Q: Which residue stands out at this site on the Enterobacterales glutathione-specific gamma-glutamylcyclotransferase?

A: A lysine in one of the target's helices, which offers a binder a positive charge, a long hydrocarbon stem and a backbone open to hydrogen bonding.

Q: Here is the target: MFGRLGVGRYLSDDERHASMLEMLQSRPEGEGIWIFAYGSLIWNPALEFDLSYRGVLKNWKRAFCMKLTAGRATGDSHGRMLALVPGTGTEGIAYRLRENDLQYELVVLWKREMSTTSYIPKWEQVELYNGEVITALVFVMSQNDANFDCNYESENVAECIARAQGPLGTNADYLHRLNNALEENNVTDEYILQLAEKVAKMHACKEHLQ

And here is the starting minibinder, 72 residues long: QEPKYTEEELIKEYYGVIAILRALGQEDKADYLAAVKRQYEESGSEESFLFWENEVELIQLIAPGIIRRRQQ

The two are predicted to dock like this:
Amino acid sequence: MFGRLGVGRYLSDDERHASMLEMLQSRPEGEGIWIFAYGSLIWNPALEFDLSYRGVLKNWKRAFCMKLTAGRATGDSHGRMLALVPGTGTEGIAYRLRENDLQYELVVLWKREMSTTSYIPKWEQVELYNGEVITALVFVMSQNDANFDCNYESENVAECIARAQGPLGTNADYLHRLNNALEENNVTDEYILQLAEKVAKMHACKEHLQ
Amino acid sequence: QEPKYTEEELIKEYYGVIAILRALGQEDKADYLAAVKRQYEESGSEESFLFWENEVELIQLIAPGIIRRRQQ
Repeated sequence: MFGRLGVGRYLSDDERHASMLEMLQSRPEGEGIWIFAYGSLIWNPALEFDLSYRGVLKNWKRAFCMKLTAGRATGDSHGRMLALVPGTGTEGIAYRLRENDLQYELVVLWKREMSTTSYIPKWEQVELYNGEVITALVFVMSQNDANFDCNYESENVAECIARAQGPLGTNADYLHRLNNALEENNVTDEYILQLAEKVAKMHACKEHLQ
Repeated sequence: QEPKYTEEELIKEYYGVIAILRALGQEDKADYLAAVKRQYEESGSEESFLFWENEVELIQLIAPGIIRRRQQ
């Protein structure tokens, strides 16, 4: 459900709290805090919010750039997880957390997203489909992290996702949940669509040969 | 990071959370958490224990929100 796999170094509660406070000290002006969802927050937000809009996060793109060795993978068959890397932009969902909910909701969000050193929290501009530009909290890939794999455009990514599985399920199920959630929310991402199609074709071919 | 709980303590918290999730009809979350426990049982690693601990605590934190959303 929450699906955050324990790759990278686990952060202590004190480290997570310090990270959260640092971001709050530089929070944008305005009522509440916007969160940009591009992955599991889309189909499983588990957050209380009062506004929701589709929007475009500029200068970032989705990539299966995080190497997995557990959860939906094993040490013998590595998988991939989603993050954001520098790019030309990506569409997602912006949620606004109510001001009175911030303390509770941000603690939950940090425990969920900042369980390890693999992500970096940032304030980034999002152009909402209602015409407004807002500054949102987003969690992006730490490219200095040991789990970062810069070959996220290679054909091998589809093969890894198609094969990898572990106690928490298959890596392909994670990708298909993402693709379905994007489709259901009318969010377009060609990289994800093409990757989901490649993995589905690999599975169809494998079942035929069995 | 070092574990907050002993294994015995975490098992107690885990079953408490599982009971709440099933009572709320949240079978998918309960099944997920059971799979996380199995991940630890199969590996025995401190990393998988910390993951299990984190997921148990995370569900404890969100439980009030689950109840509120069901009542809407």

How do they meet?

A: The structures and rankings are all computed estimates of the interface, untested by experiment. The lysine is target K111, met by N54, E57 and L58 on binder helix 3. That helix also covers target F2, L5, Y10 and V108, while helix 2 reaches the target loop carrying P167 and L168. Each round is compared with the baseline, the best design so far.

Q: What does the swap L58→E do in binder helix 3?

A: It ranks far worse. Leucine rests against target F2, K111 and R112, whereas the glutamate variant has no reliably predicted placement. An acid looks attractive beside lysine and arginine, but this spot probably needs a nonpolar partner for their stems and the phenylalanine ring.

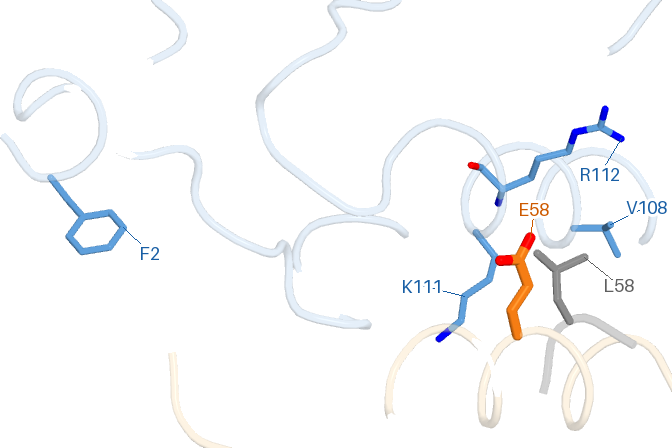
Binder L58→E beside target F2, V108, K111 and R112, with the old side chain gray, the new one orange and target residues blue. In every panel, a dashed line is a polar contact in that particular model; the text follows the consensus of the predictions, so the two can differ.

Q: What about Q39→M in binder helix 2 with E57→L in helix 3?

A: The pair also ranks far worse, and its position on the target is uncertain. Q39 hydrogen-bonds to the backbone of target G71 and touches P167, while E57 forms a salt bridge with target K111. Nonpolar replacements cannot supply those polar links, though either swap could be responsible.

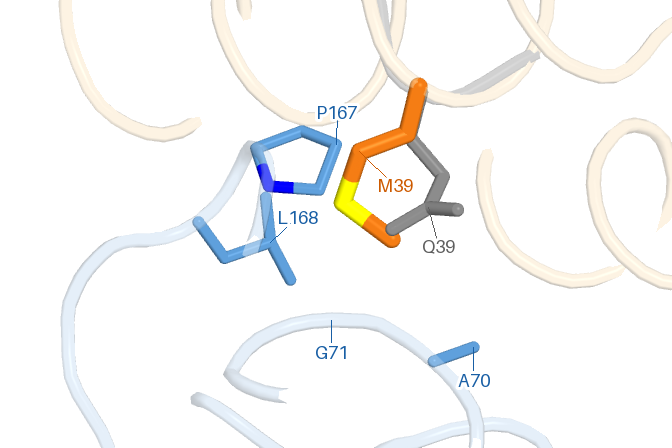
Binder Q39→M, overlaid on the earlier pose, near target G71, P167 and L168.

Q: And E47→N, in binder helix 3?

A: That ranks better and becomes the baseline. Glutamate only grazes target G6, V7, G8 and Y10, and asparagine only grazes G6 and Y10. Elsewhere, binder L61 gains contact with target K111, and binder K29 leaves target M1. A neutral residue may suit this loop, but such faint contacts explain little.

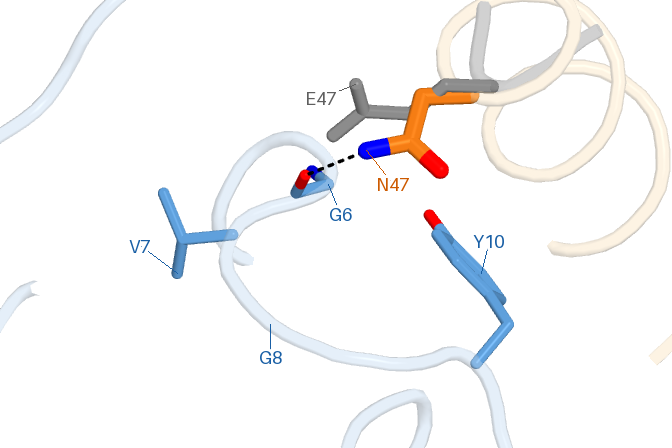
Binder E47→N beside target G6, V7, G8 and Y10.

Q: With N47 in place, how does binder N54→H fare?

A: It ranks far worse. Asparagine lies against target K111, and with histidine no dependable arrangement emerges. The larger ring may be hard to accommodate in this particular design.

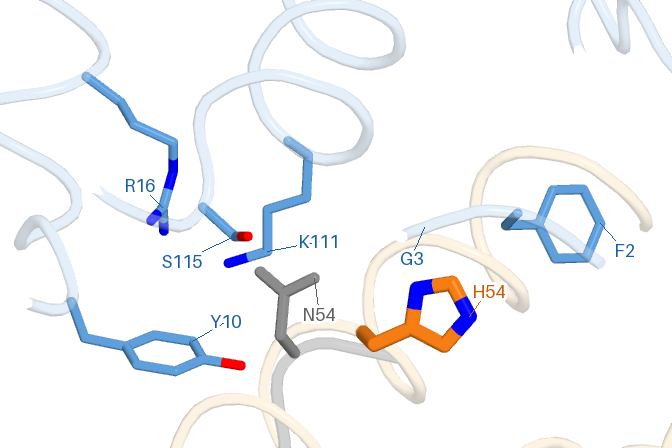
Binder N54→H, overlaid on the earlier pose, near target Y10, K111 and S115.

Q: What happens with binder Q39→V alone?

A: This round ranks far worse as well. In the baseline, glutamine touches target L5 and P167, while the valine variant cannot be placed with confidence. Losing a polar group at this loop may be the cost.

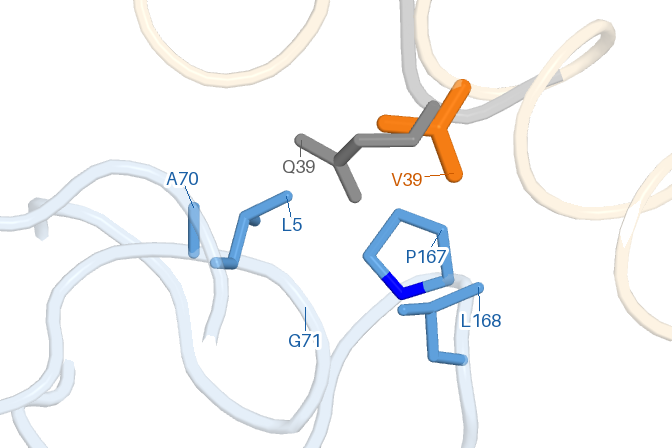
Binder Q39→V, overlaid on the earlier pose, near target L5, G71 and P167.

Q: And binder Q39→F together with E55→Q in helix 3?

A: Together they rank far worse, again without a trustworthy model of the complex. Q39 meets target L5 and P167, and E55 merely brushes target F2 and G3. A bulky ring at 39 could be the trouble, but its effect cannot be separated from the lost charge at 55.

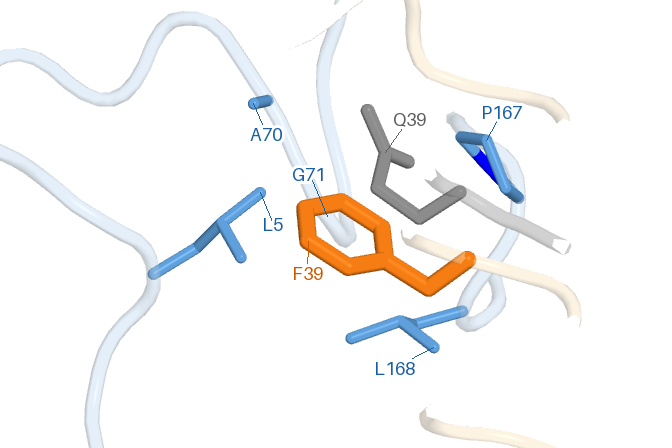
Binder Q39→F, overlaid on the earlier pose, near target L5, P167 and L168.

Q: How about binder Q39→T with P64→A in helix 3?

A: This design ranks far better, and both swaps join N47 in the baseline. Threonine keeps the contact with target P167 and gives up L5, while binder A35 gains target L168. Proline at 64 has no lasting contact, and alanine just skims target Y104.

Threonine is about valine's size but carries a hydroxyl, so a compact polar group may suit the loop. Removing a proline may also steady helix 3, since alanine restores a backbone hydrogen-bond donor. Neither swap can take the credit alone.

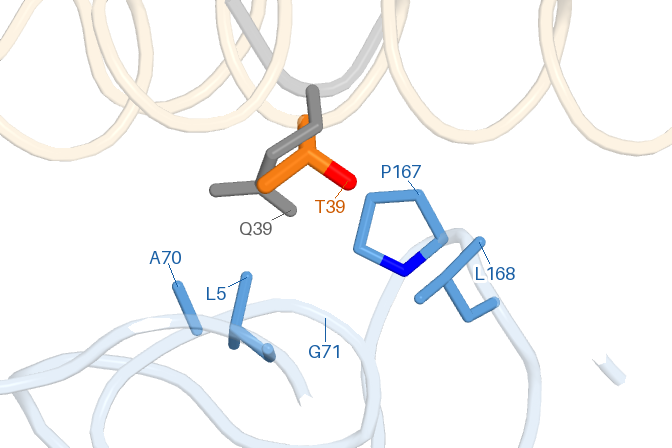
Binder Q39→T near target L5, G71, P167 and L168.

Q: What comes of E8→A in binder helix 1 with F51→M in helix 3?

A: The ranking is about level, so the baseline stays. Position 8 has no stable target contact either way. F51 touches target L5 and L168, whereas the flexible methionine touches L5, G6 and Y10. Binder N54 gains target Y10 and binder E55 gains L5, but N54 loses its bond to the target K111 backbone, and binder K29 and I59 leave F2. The gains and losses plausibly cancel.

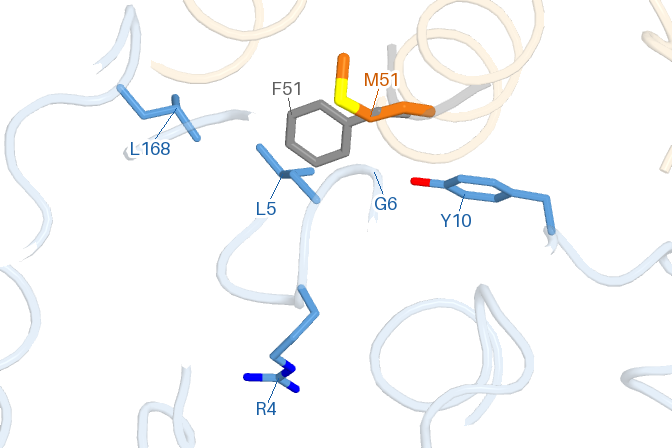
Binder F51→M among target R4, L5, G6, Y10 and L168.

Q: And if F51→M comes with A34→K in binder helix 2?

A: It ranks about the same. Neither residue at 34 engages the target steadily, and methionine again trades target L168 for G6 and Y10. Among other shifts, binder R38 reaches target P167, while binder K29 and I62 lose F2.

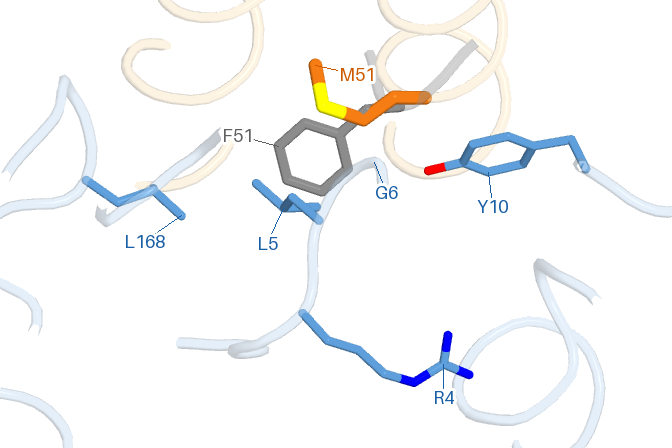
Binder F51→M with target L5, G6, Y10 and L168.

Q: What about F51→M with Q1→M, in the binder's opening loop?

A: Once more the ranking hardly moves. Binder Q1 lies along target Y10, L11 and S12, and methionine there keeps L11 and S12. M51 makes the same trade as before, and binder K29 and I62 again come off target F2.

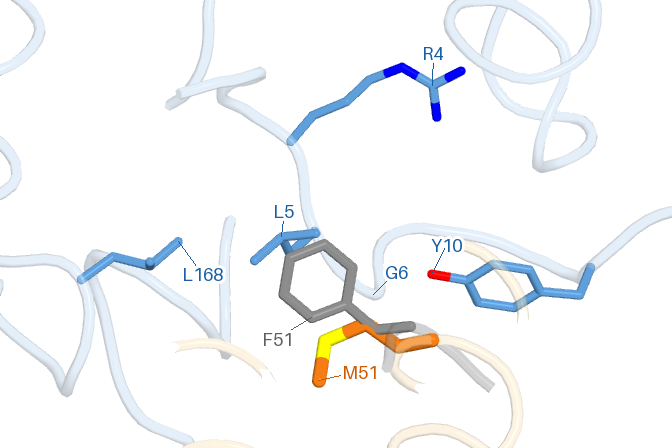
Binder F51→M beside target R4, L5, G6, Y10 and L168.

Q: How does the binder do with Q1→M and N54→H?

A: It roughly ties with the baseline, which stays. Binder M1 keeps only target S12. H54 retains the packing and backbone hydrogen bond with target K111 and adds Y10 and S115, but asparagine's other bond to K111 goes, as does binder E57's packing there.

Histidine ranks far worse on the earlier baseline, so its effect seems to depend on context. This design also carries T39, A64 and M1, and which of them makes the difference is unresolved.

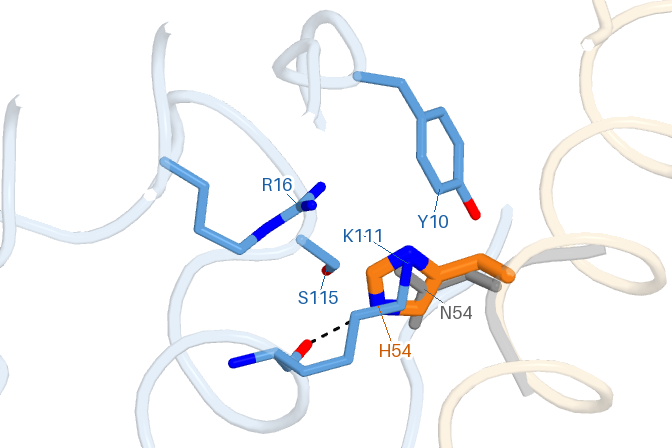
Binder N54→H among target Y10, R16, K111 and S115.

Q: What follows from K4→Y in the binder's opening loop with T39→H?

A: That combination ranks far worse. K4 forms a salt bridge with target D13, though it sits near the like charge of K111. Tyrosine instead leans on D13 and bonds to its backbone. H39 still touches target P167, but binder V36 replaces A35 against L168, and binder N54 loses its bond to the target K111 backbone. The missing salt bridge or the extra bulk at 39 could each contribute.

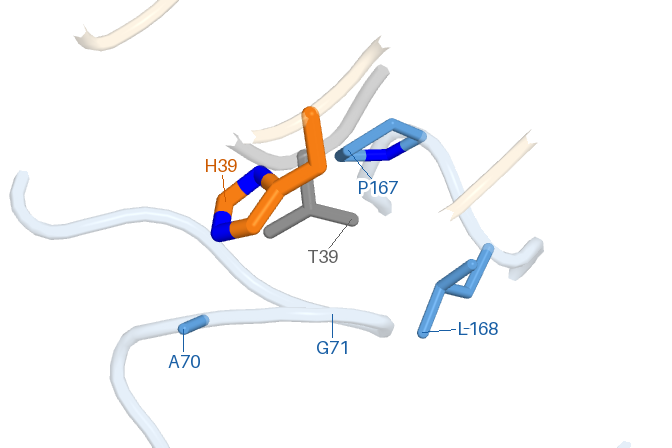
Binder T39→H near target A70, G71, P167 and L168.

Q: And E42→N in binder helix 2 with R69→V in helix 3?

A: The result ranks far worse, and the binder shifts on the target. R69 forms salt bridges with target E48 and E105, while E42 only grazes target P167. Neither replacement holds a steady contact. Losing arginine's pairing with the acidic patch is the likelier cause, although the round does not isolate it.

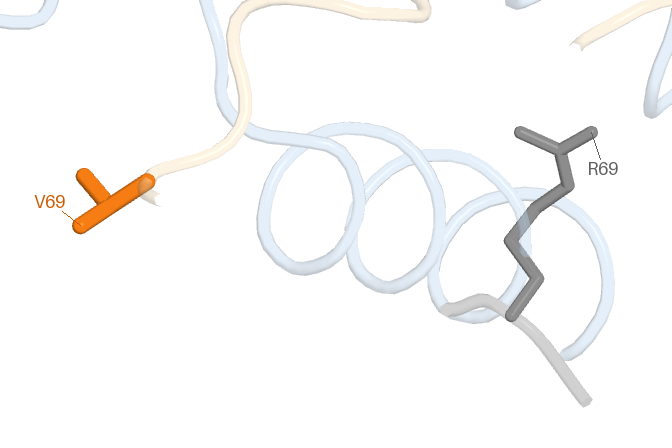
Binder R69→V, with the old binder overlaid on the new pose and no target residue close enough to draw.

Q: How does binder F51→M fare on its own?

A: It ranks about even with the baseline, so phenylalanine stays. Methionine keeps target L5 and exchanges L168 for G6 and Y10. Binder N54 picks up target Y10 and binder E55 picks up L5, while binder K29 leaves F2. Since this swap is roughly neutral alone, its earlier companions E8→A, A34→K and Q1→M probably matter little too.

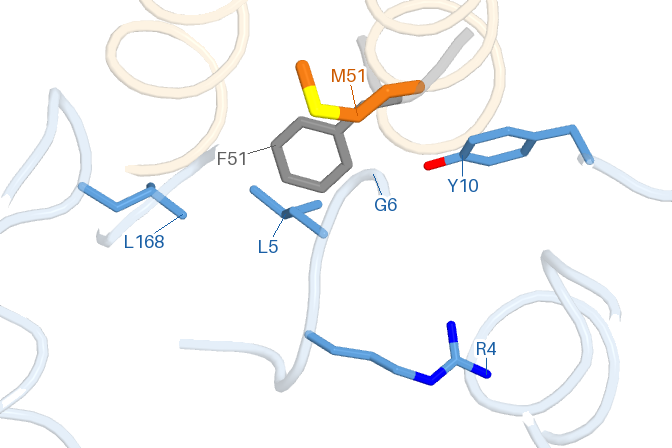
Binder F51→M near target R4, L5, G6, Y10 and L168.

Q: What does binder E42→Q do by itself?

A: It leaves the ranking essentially unchanged and is not kept. Glutamine settles against target P167, which glutamate only brushes. That suggests the charge at 42 is dispensable and the closer contact adds little.

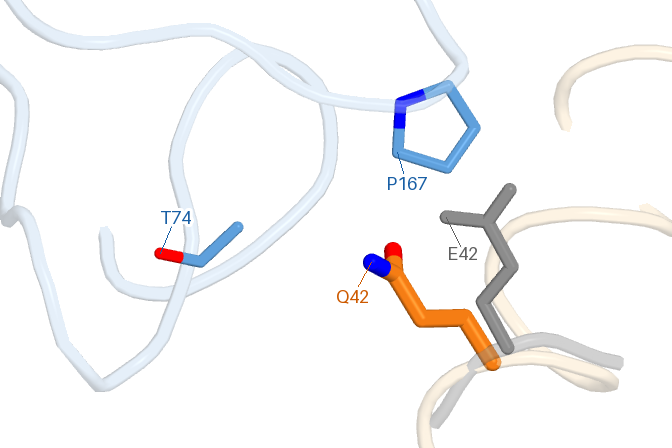
Binder E42→Q beside target T74 and P167.

Q: Which design ranks best overall?

A: The one carrying E47→N, Q39→T and P64→A, which ranks far better than the start and has a confidently predicted interface. Its sequence is: QEPKYTEEELIKEYYGVIAILRALGQEDKADYLAAVKRTYEESGSENSFLFWENEVELIQLIAAGIIRRRQQ

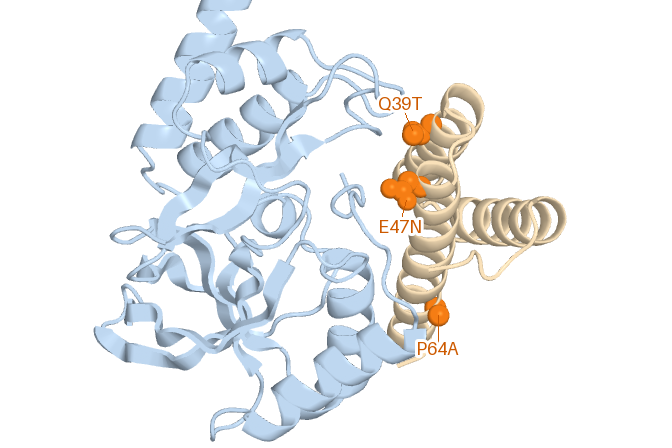
The whole final complex, with the target pale blue, the binder pale orange and the side chains that differ from the start as orange spheres.

Q: So what does this target want from a binder?

A: The predictions favor a helix that meets target K111 in several ways, with hydrogen bonds from binder N54, a salt bridge from E57 and nonpolar packing from L58 and L61. Alongside, hydrophobic binder residues at 50, 51, 59 and 62 cover target F2, L5, Y10, V108 and L168, with phenylalanine and methionine about equal at 51. At the edges, the favored design keeps binder K4 paired with target D13, and binder R69 with target E48 and E105.

They also favor asparagine over glutamate at binder position 47, and a small polar threonine at 39 combined with alanine in place of proline at 64. The clearest things to avoid are glutamate at 58 and valine at 39, while histidine at 54 is at best neutral. Methionine or a ring at 39, and loss of the charge at 4, 57 or 69, also look unfavorable, though that evidence comes only from paired swaps.